# Mutating an antibody Fv against addiction module killer protein

The starting design is an antibody Fv that sits on its target, addiction module killer protein, mainly through the three heavy-chain CDR loops and light-chain CDR-L3.

Target sequence: MVVTFEKEYLRDLYEKGISPDKKHRFQPEIIKNYIRRIKTLEEADEIEDLFSINSLNYEILTGDKQGISSIRVNNQYRIEFTVTHQESEPVITVCNILELSNHYK

Starting design: VH: EVQLVQSGAEVKKPGSSVKVSCKASGGFSSKYQMSWVRQAPGQGLEWMGGILPSIGFANYAQKFQGRVTITADESTSTAYMELSSLRSEDTAVYYCARFSIYEDSGVNSWGQGTLVTVSS VL: NFMLTQPHSVSESPGKTVTISCTRSSGSIERGSVYWYQQRPGSAPTTVIYRNSERPSGVPDRFSGSIDSSSNSASLTISGLKTEDEADYYCQSKEIGSFIWVFGGGTKLTVL

Predicted structure:
Amino acid sequence: MVVTFEKEYLRDLYEKGISPDKKHRFQPEIIKNYIRRIKTLEEADEIEDLFSINSLNYEILTGDKQGISSIRVNNQYRIEFTVTHQESEPVITVCNILELSNHYK
Amino acid sequence: EVQLVQSGAEVKKPGSSVKVSCKASGGFSSKYQMSWVRQAPGQGLEWMGGILPSIGFANYAQKFQGRVTITADESTSTAYMELSSLRSEDTAVYYCARFSIYEDSGVNSWGQGTLVTVSS
Amino acid sequence: NFMLTQPHSVSESPGKTVTISCTRSSGSIERGSVYWYQQRPGSAPTTVIYRNSERPSGVPDRFSGSIDSSSNSASLTISGLKTEDEADYYCQSKEIGSFIWVFGGGTKLTVL
């Protein structure tokens, strides 16, 4: 699937391994796991490929975040993203990354 | 400083198609969707659809689904909007625009507009 | 899908302050960044506010934008009104994470 980013810090974490934004500082281990999860999204052909990967704990959020997908980074952090399909040829699925969120905030 | 330069005005008959072009000076950017917005005489702005040129991802407003096709040519930095099965209600100024896809990105930019008149 | 509702028209005297509202019909106004455009007759729109409250270079600081979650709305405030501010004003937003954009109906500002 194709990955896009809603915020520059999300792209910078993936491409540069660091975020210059003081509001988005993460421990190196969290950044490494974030990068691995983004690569997993890129390598998957369809969102349904994620359902069988238990460590991701794929879910669709409810309430204020209704319709937003989530995959786990660790016990404290998750990646929140949306999934959008282009139905005309070529068929393209885009995962747009919204936030690297603290799960227990 | 990105300039969006659109093709000239067109007069079309009902049932025909129109294809409007939009050249982005300085090229496309992965931070922006190339979008199309129309404005009928005396009416407001209406988003039609857009494309992410680097990946070829196009999406459309439900109202225009099936009648509009948006494409981009990265080699010429030109986006295209084709509207088929034209009706008199499609008489409007058609704008291309560059809308940021990053929440924390910069300013959106607009082309000069292209008048399309549909009359028999 | 949601709608953005603006007053059809507003008017105020030179030197005064006007506020133009933009109310979101469903889902929180905070689910997407709000943009504001000025359109003079016969001209393309230009951006006066992006990311809820930011001004592009060259836009006077008398233009300001804000979000009010309790009324589920955004506002464009123009202080020290000048006759040159007479134009149509549109709010715009998208659902967060989507590539679908929605415009408000537009507000005609008259400076008397």

Every structure and binding change here is computed, not measured. Residues are numbered sequentially along each chain.

Heavy-chain Ile55 and Phe57 and light-chain Phe99 cover the target's strands, including its Val2, Ile92 and Val94. CDR-H3 follows a charged stretch, target Glu6, Lys7 and Glu8. Salt bridges join light-chain Lys94 to target Glu6 and heavy-chain Lys31 to target Glu8.

## Light-chain K94Y

Tyrosine replaces the lysine paired with target Glu6. The prediction is that this is probably a far worse binder. No reliable pose emerges, plausibly because a neutral ring cannot replace the salt bridge.

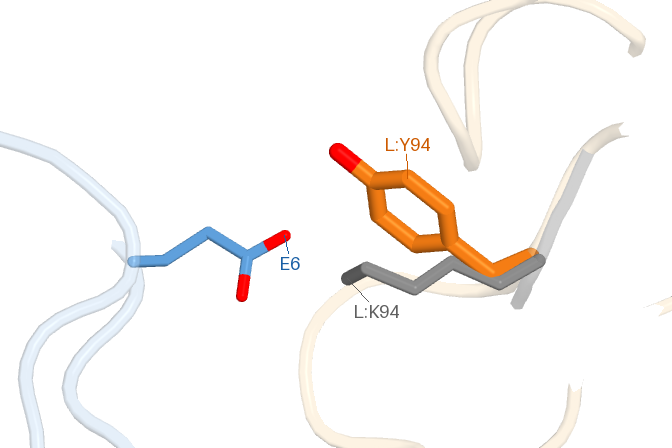
Light-chain K94Y is overlaid on the earlier pose beside target Glu6, with the old side chain gray, the new one orange and the target blue. Each close-up shows one of several predicted models, with close polar atoms joined by dashes; a bond that most other predictions lack is treated as absent in the text.

## Heavy-chain F57W and Y102R

Heavy-chain Phe57 rests against target Thr84, His85, Gln86, Ile92 and Val94, and heavy-chain Tyr102 against target Phe5 and Glu6. The model reports severely impaired binding. The mutant cannot be placed with confidence. A larger ring may fit poorly, or arginine may sacrifice aromatic packing.

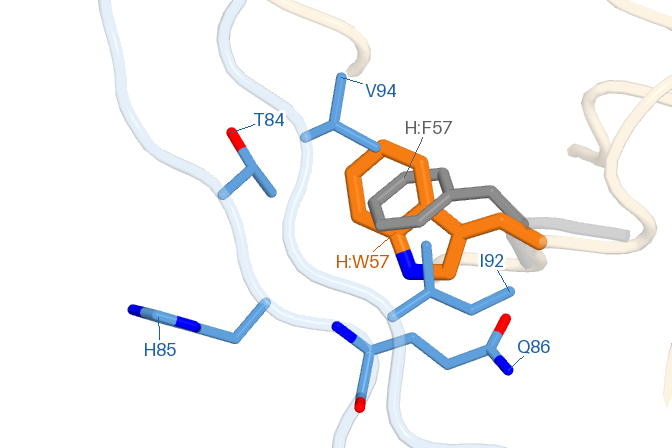
Heavy-chain F57W is overlaid on the earlier pose beside target Thr84, His85, Gln86, Ile92 and Val94.

## Heavy-chain D104M and light-chain I96H

Heavy-chain Asp104 lies against target Lys7 and hydrogen-bonds to the target's Glu8 backbone, while light-chain Ile96 grazes target Glu6, Thr82 and Leu98. This mutant shows a large loss in predicted affinity. Its pose is uncertain, and methionine's inability to keep that hydrogen bond may contribute.

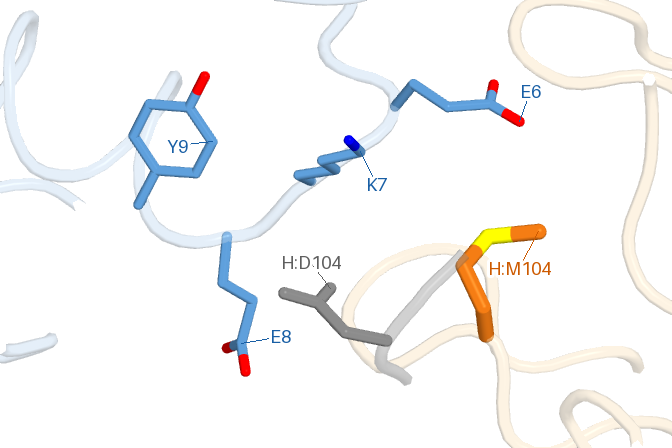
Heavy-chain D104M is overlaid on the earlier pose beside target Glu6 through Tyr9.

## Heavy-chain E103S

Heavy-chain Glu103 pairs its backbone with that of target Glu6 and forms a salt bridge with target Lys7. Serine is computed to be favorable and is carried forward.

It keeps the backbone pairing, nestles against target Glu6 and adds a hydrogen bond to that residue's backbone. Heavy-chain Tyr102 and Ser105 now reach target Glu8. A close fit here seems to be worth more than the lost salt bridge.

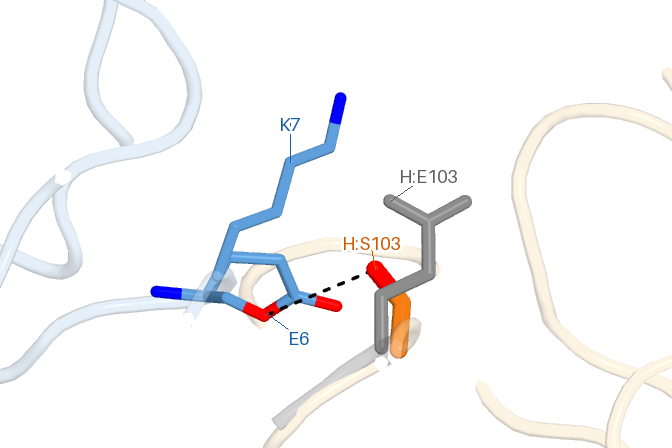
Heavy-chain E103S is shown with target Glu6 and Lys7.

## Light-chain I96Y

In the best design so far, light-chain Ile96 leans on target Glu6. As modelled, the tyrosine mutant is probably a better binder, and it is kept.

The ring spans target Glu6 and Leu98, suggesting that it fills space isoleucine leaves open. Next door, the backbone of light-chain Gly97 regains a hydrogen bond to target Asn96 that was lost with E103S.

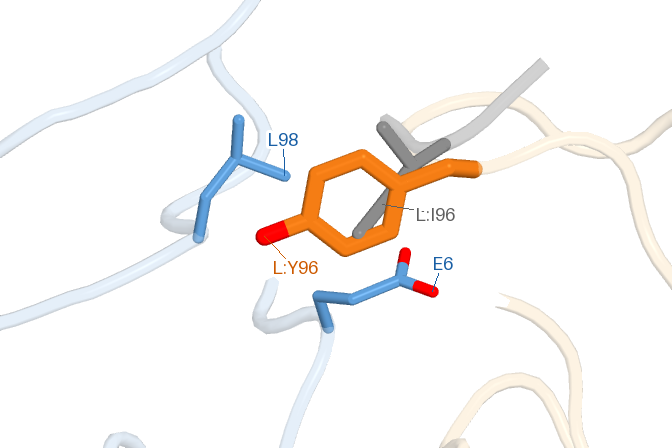
Light-chain I96Y is shown with target Glu6 and Leu98.

## Heavy-chain S105R

Heavy-chain Ser105 touches and hydrogen-bonds to target Glu8. With arginine, the model indicates greatly impaired binding.

Despite its complementary charge, arginine finds no lasting partner. The heavy-chain Lys31 salt bridge and Ser103 backbone pairing also vanish, so its bulk probably displaces the loop.

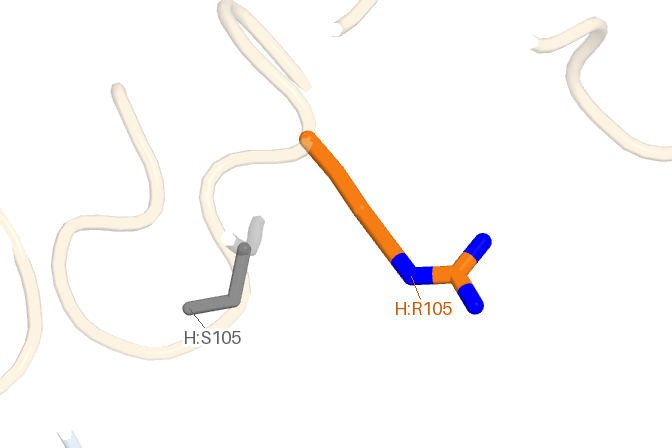
Heavy-chain S105R is shown with the old binder laid onto the new pose.

## Heavy-chain S30D and light-chain S98Y

Heavy-chain Ser30 has no stable target contact, and light-chain Ser98 only brushes target Glu6 and Asn96. The pair gives a gain in predicted affinity, and both mutations join the best design so far.

The aspartate forms a salt bridge with target Arg11, and the tyrosine settles against target Thr82. The close approach of like charges between heavy-chain Lys31 and target Arg11 also disappears. Either mutation, or both, could account for the gain.

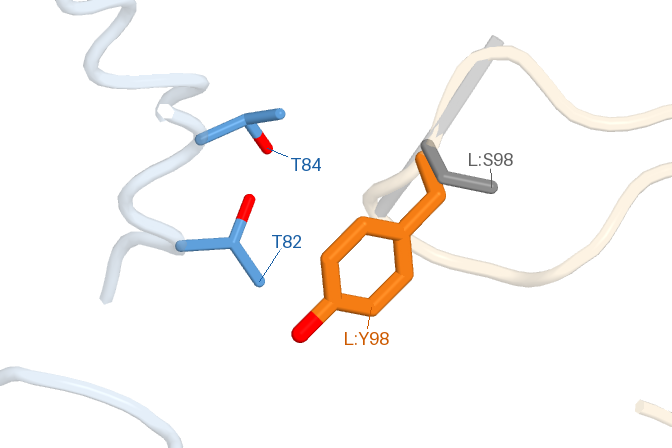
Light-chain S98Y is shown with target Thr82 and Thr84.

## Heavy-chain A58S

Heavy-chain Ala58 hydrogen-bonds through its backbone to target Gln86. The mutation has essentially no predicted effect, so alanine stays. Serine adds another hydrogen bond to the same glutamine, which perhaps only repays the cost of shedding water.

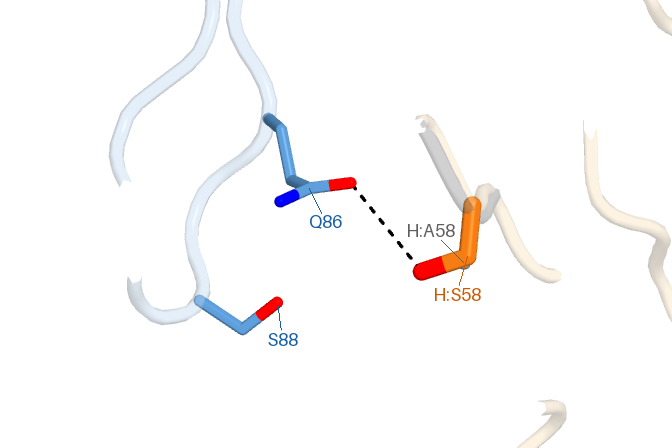
Heavy-chain A58S is shown with target Gln86 and Ser88.

## Heavy-chain I101F and S103K

Heavy-chain Ile101 skims target Phe5 and Glu6, while heavy-chain Ser103 holds the target's Glu6 backbone. The modelled mutant is probably a much worse binder. It has no dependable pose. Two larger side chains may crowd this closely fitted loop, though their effects cannot be separated.

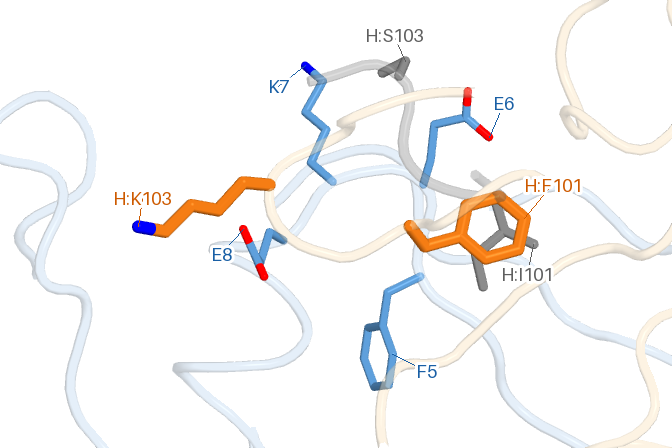
Heavy-chain I101F and S103K are overlaid on the earlier pose beside target Phe5 through Glu8.

## Heavy-chain S105P and light-chain G97E

Heavy-chain Ser105 hydrogen-bonds to target Glu8, and the light-chain Gly97 backbone to target Glu6, Thr82 and Asn96. The model returns sharply impaired binding.

Proline makes no consistent contact, and the new glutamate merely grazes target Thr82 and Thr84. Both positions lose their hydrogen bonds, so either could be responsible.

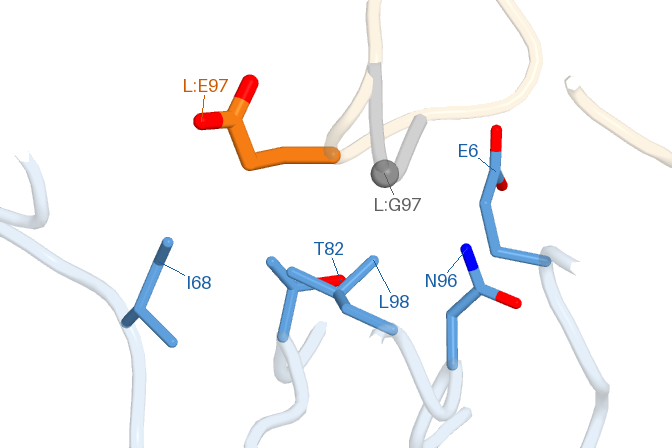
Light-chain G97E is shown with target Glu6, Ile68, Thr82, Asn96 and Leu98.

## Heavy-chain L52Q

Heavy-chain Leu52 makes only glancing contact with target Thr4. Glutamine brings a loss in computed affinity.

The local contact is unchanged and does not explain the result. Elsewhere, heavy-chain Asp30 loses its salt bridge and light-chain Tyr96 some of its packing, suggesting an indirect shift in how the Fv sits.

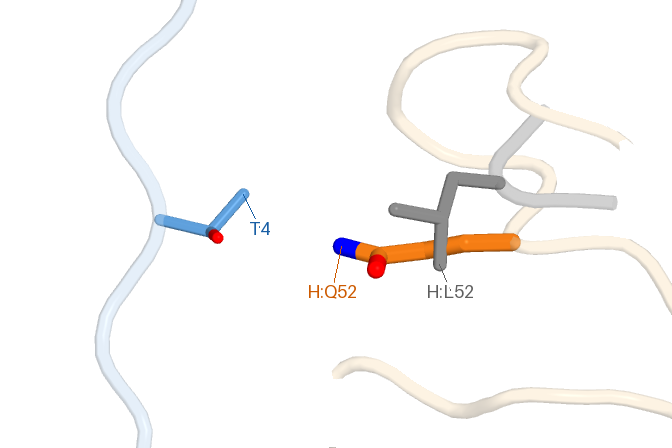
Heavy-chain L52Q is shown with target Thr4.

## Heavy-chain S103Q

Glutamine replaces the serine bonded to the backbone of target Glu6. The change is predicted to be unfavorable.

Glutamine fails to hold the target, and the light-chain Lys94 salt bridge is lost too. Glutamate and the lysine-containing mutant also rank below serine, so this position appears to prefer a short side chain.

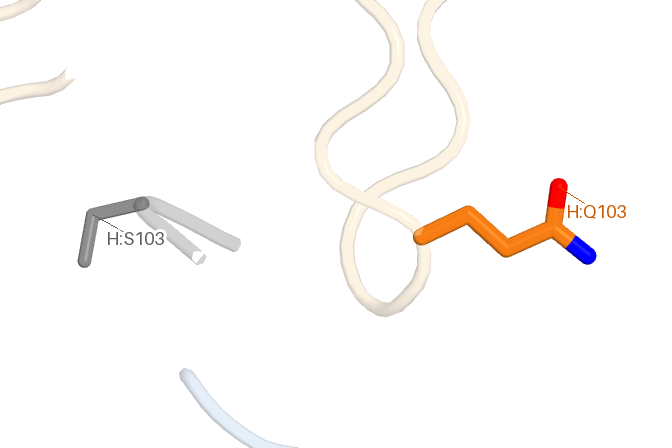
Heavy-chain S103Q is shown with the old binder laid onto the new pose.

## Heavy-chain S105T and light-chain G97T

Threonines replace the serine bonded to target Glu8 and the glycine bonded to target Glu6, Thr82 and Asn96. By prediction, this is probably a far worse binder.

Heavy-chain Thr105 touches target Glu8 without the hydrogen bond. Light-chain Thr97 meets target Thr82, but its backbone now bonds to target Thr84, and the neighboring aromatic residues lose contacts. Branching may be hard to accommodate at one or both sites.

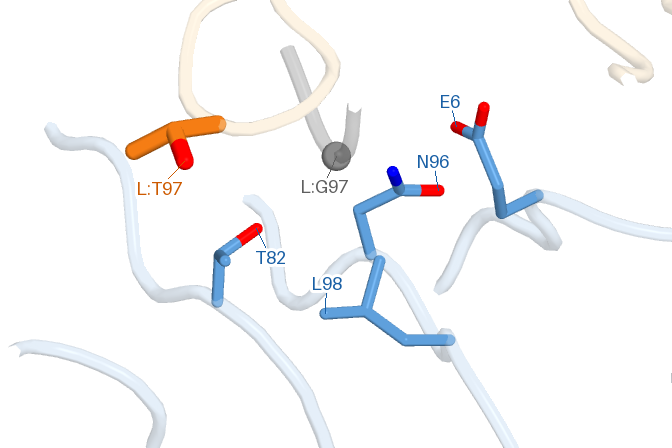
Light-chain G97T is shown with target Glu6, Thr82, Asn96 and Leu98.

## Heavy-chain I101S and light-chain Y96Q

Heavy-chain Ile101 lightly touches target Phe5 and Glu6, while light-chain Tyr96 covers target Glu6, Lys7 and Leu98. Modelled binding is strongly impaired.

The serine just reaches target Glu6, the glutamine retains only target Leu98, and heavy-chain Ser103 loses its backbone pairing. Lost ring surface and weaker support for CDR-H3 are both plausible causes.

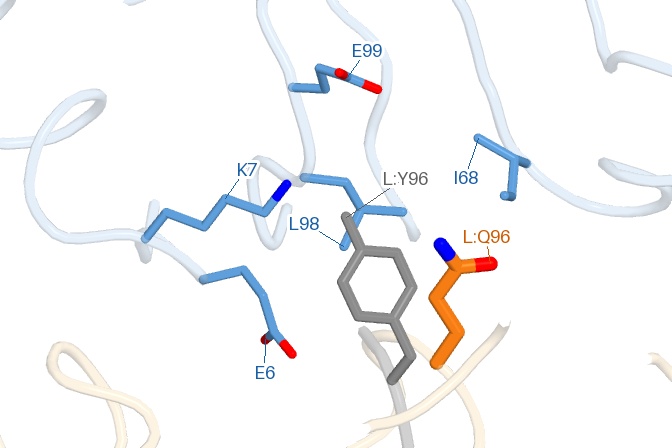
Light-chain Y96Q is shown with target Glu6, Lys7, Ile68, Leu98 and Glu99.

## Light-chain K94S and Y96F

Light-chain Lys94 supplies the salt bridge to target Glu6, and light-chain Tyr96 lies across target Glu6, Lys7 and Leu98. The mutant shows a steep loss in predicted affinity. No convincing pose is found. Given K94Y, the missing charge is the likelier cause, although the tyrosine hydroxyl is not tested alone.

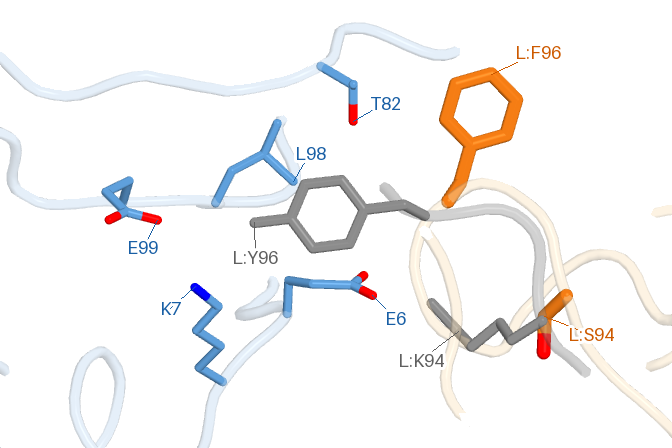
Light-chain K94S and Y96F are overlaid on the earlier pose beside target Glu6, Lys7, Thr82, Leu98 and Glu99.

## Heavy-chain D104E

This mutation lengthens the aspartate that contacts target Lys7 and the target's Glu8 backbone. It is computed to be highly unfavorable.

Glutamate keeps neither contact, and heavy-chain Ser103 and light-chain Gly97 lose backbone hydrogen bonds to target Glu6. Since the charge is unchanged, side-chain length probably matters here.

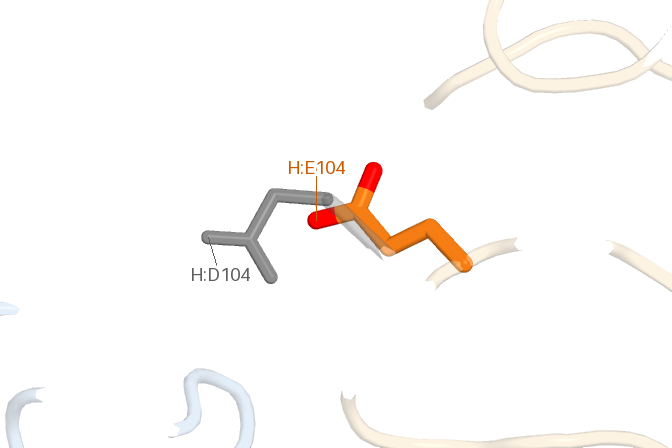
Heavy-chain D104E is shown with the old binder laid onto the new pose.

## Heavy-chain L52N

Asparagine replaces the leucine that brushes target Thr4. The mutant is expected to be a far worse binder. No trustworthy pose is available to explain why. Both polar replacements do poorly, so leucine may provide hydrophobic support within the antibody.

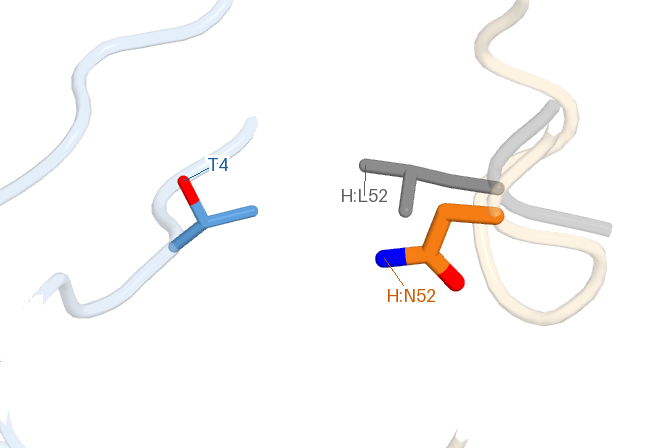
Heavy-chain L52N is overlaid on the earlier pose beside target Thr4.

## The final design and what the target wants

The best design overall carries heavy-chain S30D and E103S with light-chain I96Y and S98Y. It has a confidently modelled interface and is predicted to bind far better than the start.

Final design: VH: EVQLVQSGAEVKKPGSSVKVSCKASGGFSDKYQMSWVRQAPGQGLEWMGGILPSIGFANYAQKFQGRVTITADESTSTAYMELSSLRSEDTAVYYCARFSIYSDSGVNSWGQGTLVTVSS VL: NFMLTQPHSVSESPGKTVTISCTRSSGSIERGSVYWYQQRPGSAPTTVIYRNSERPSGVPDRFSGSIDSSSNSASLTISGLKTEDEADYYCQSKEYGYFIWVFGGGTKLTVL

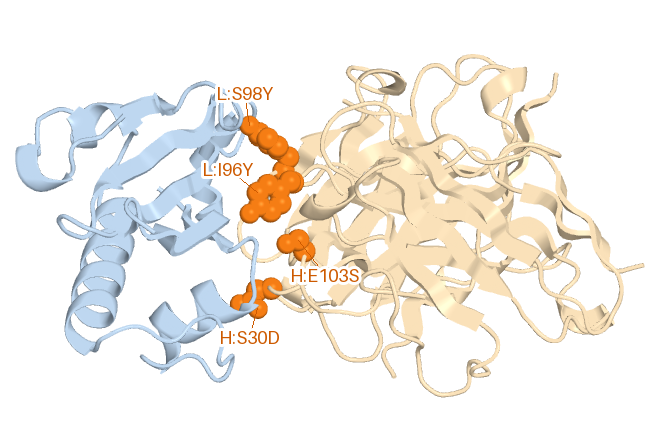
The final complex shows the target in pale blue, the binder in pale orange and the mutated side chains as orange spheres.

The predictions favor a close grip on target Glu6 through Glu8. Short polar side chains suit this stretch: heavy-chain Ser103, Asp104 and Ser105. Around them, opposite charges pair light-chain Lys94 with target Glu6, heavy-chain Lys31 with target Glu8, and heavy-chain Asp30 with target Arg11.

They also favor aromatic packing from heavy-chain Phe57 and Tyr102 and light-chain Tyr96 and Tyr98, with light-chain Gly97 bringing its backbone against the target. Of these, only Tyr96 is supported by a single mutation.

The changes to avoid are lengthening the side chains at heavy-chain 103 to 105, removing the charge at light-chain 94, and making heavy-chain Leu52 polar, even though it hardly meets the target.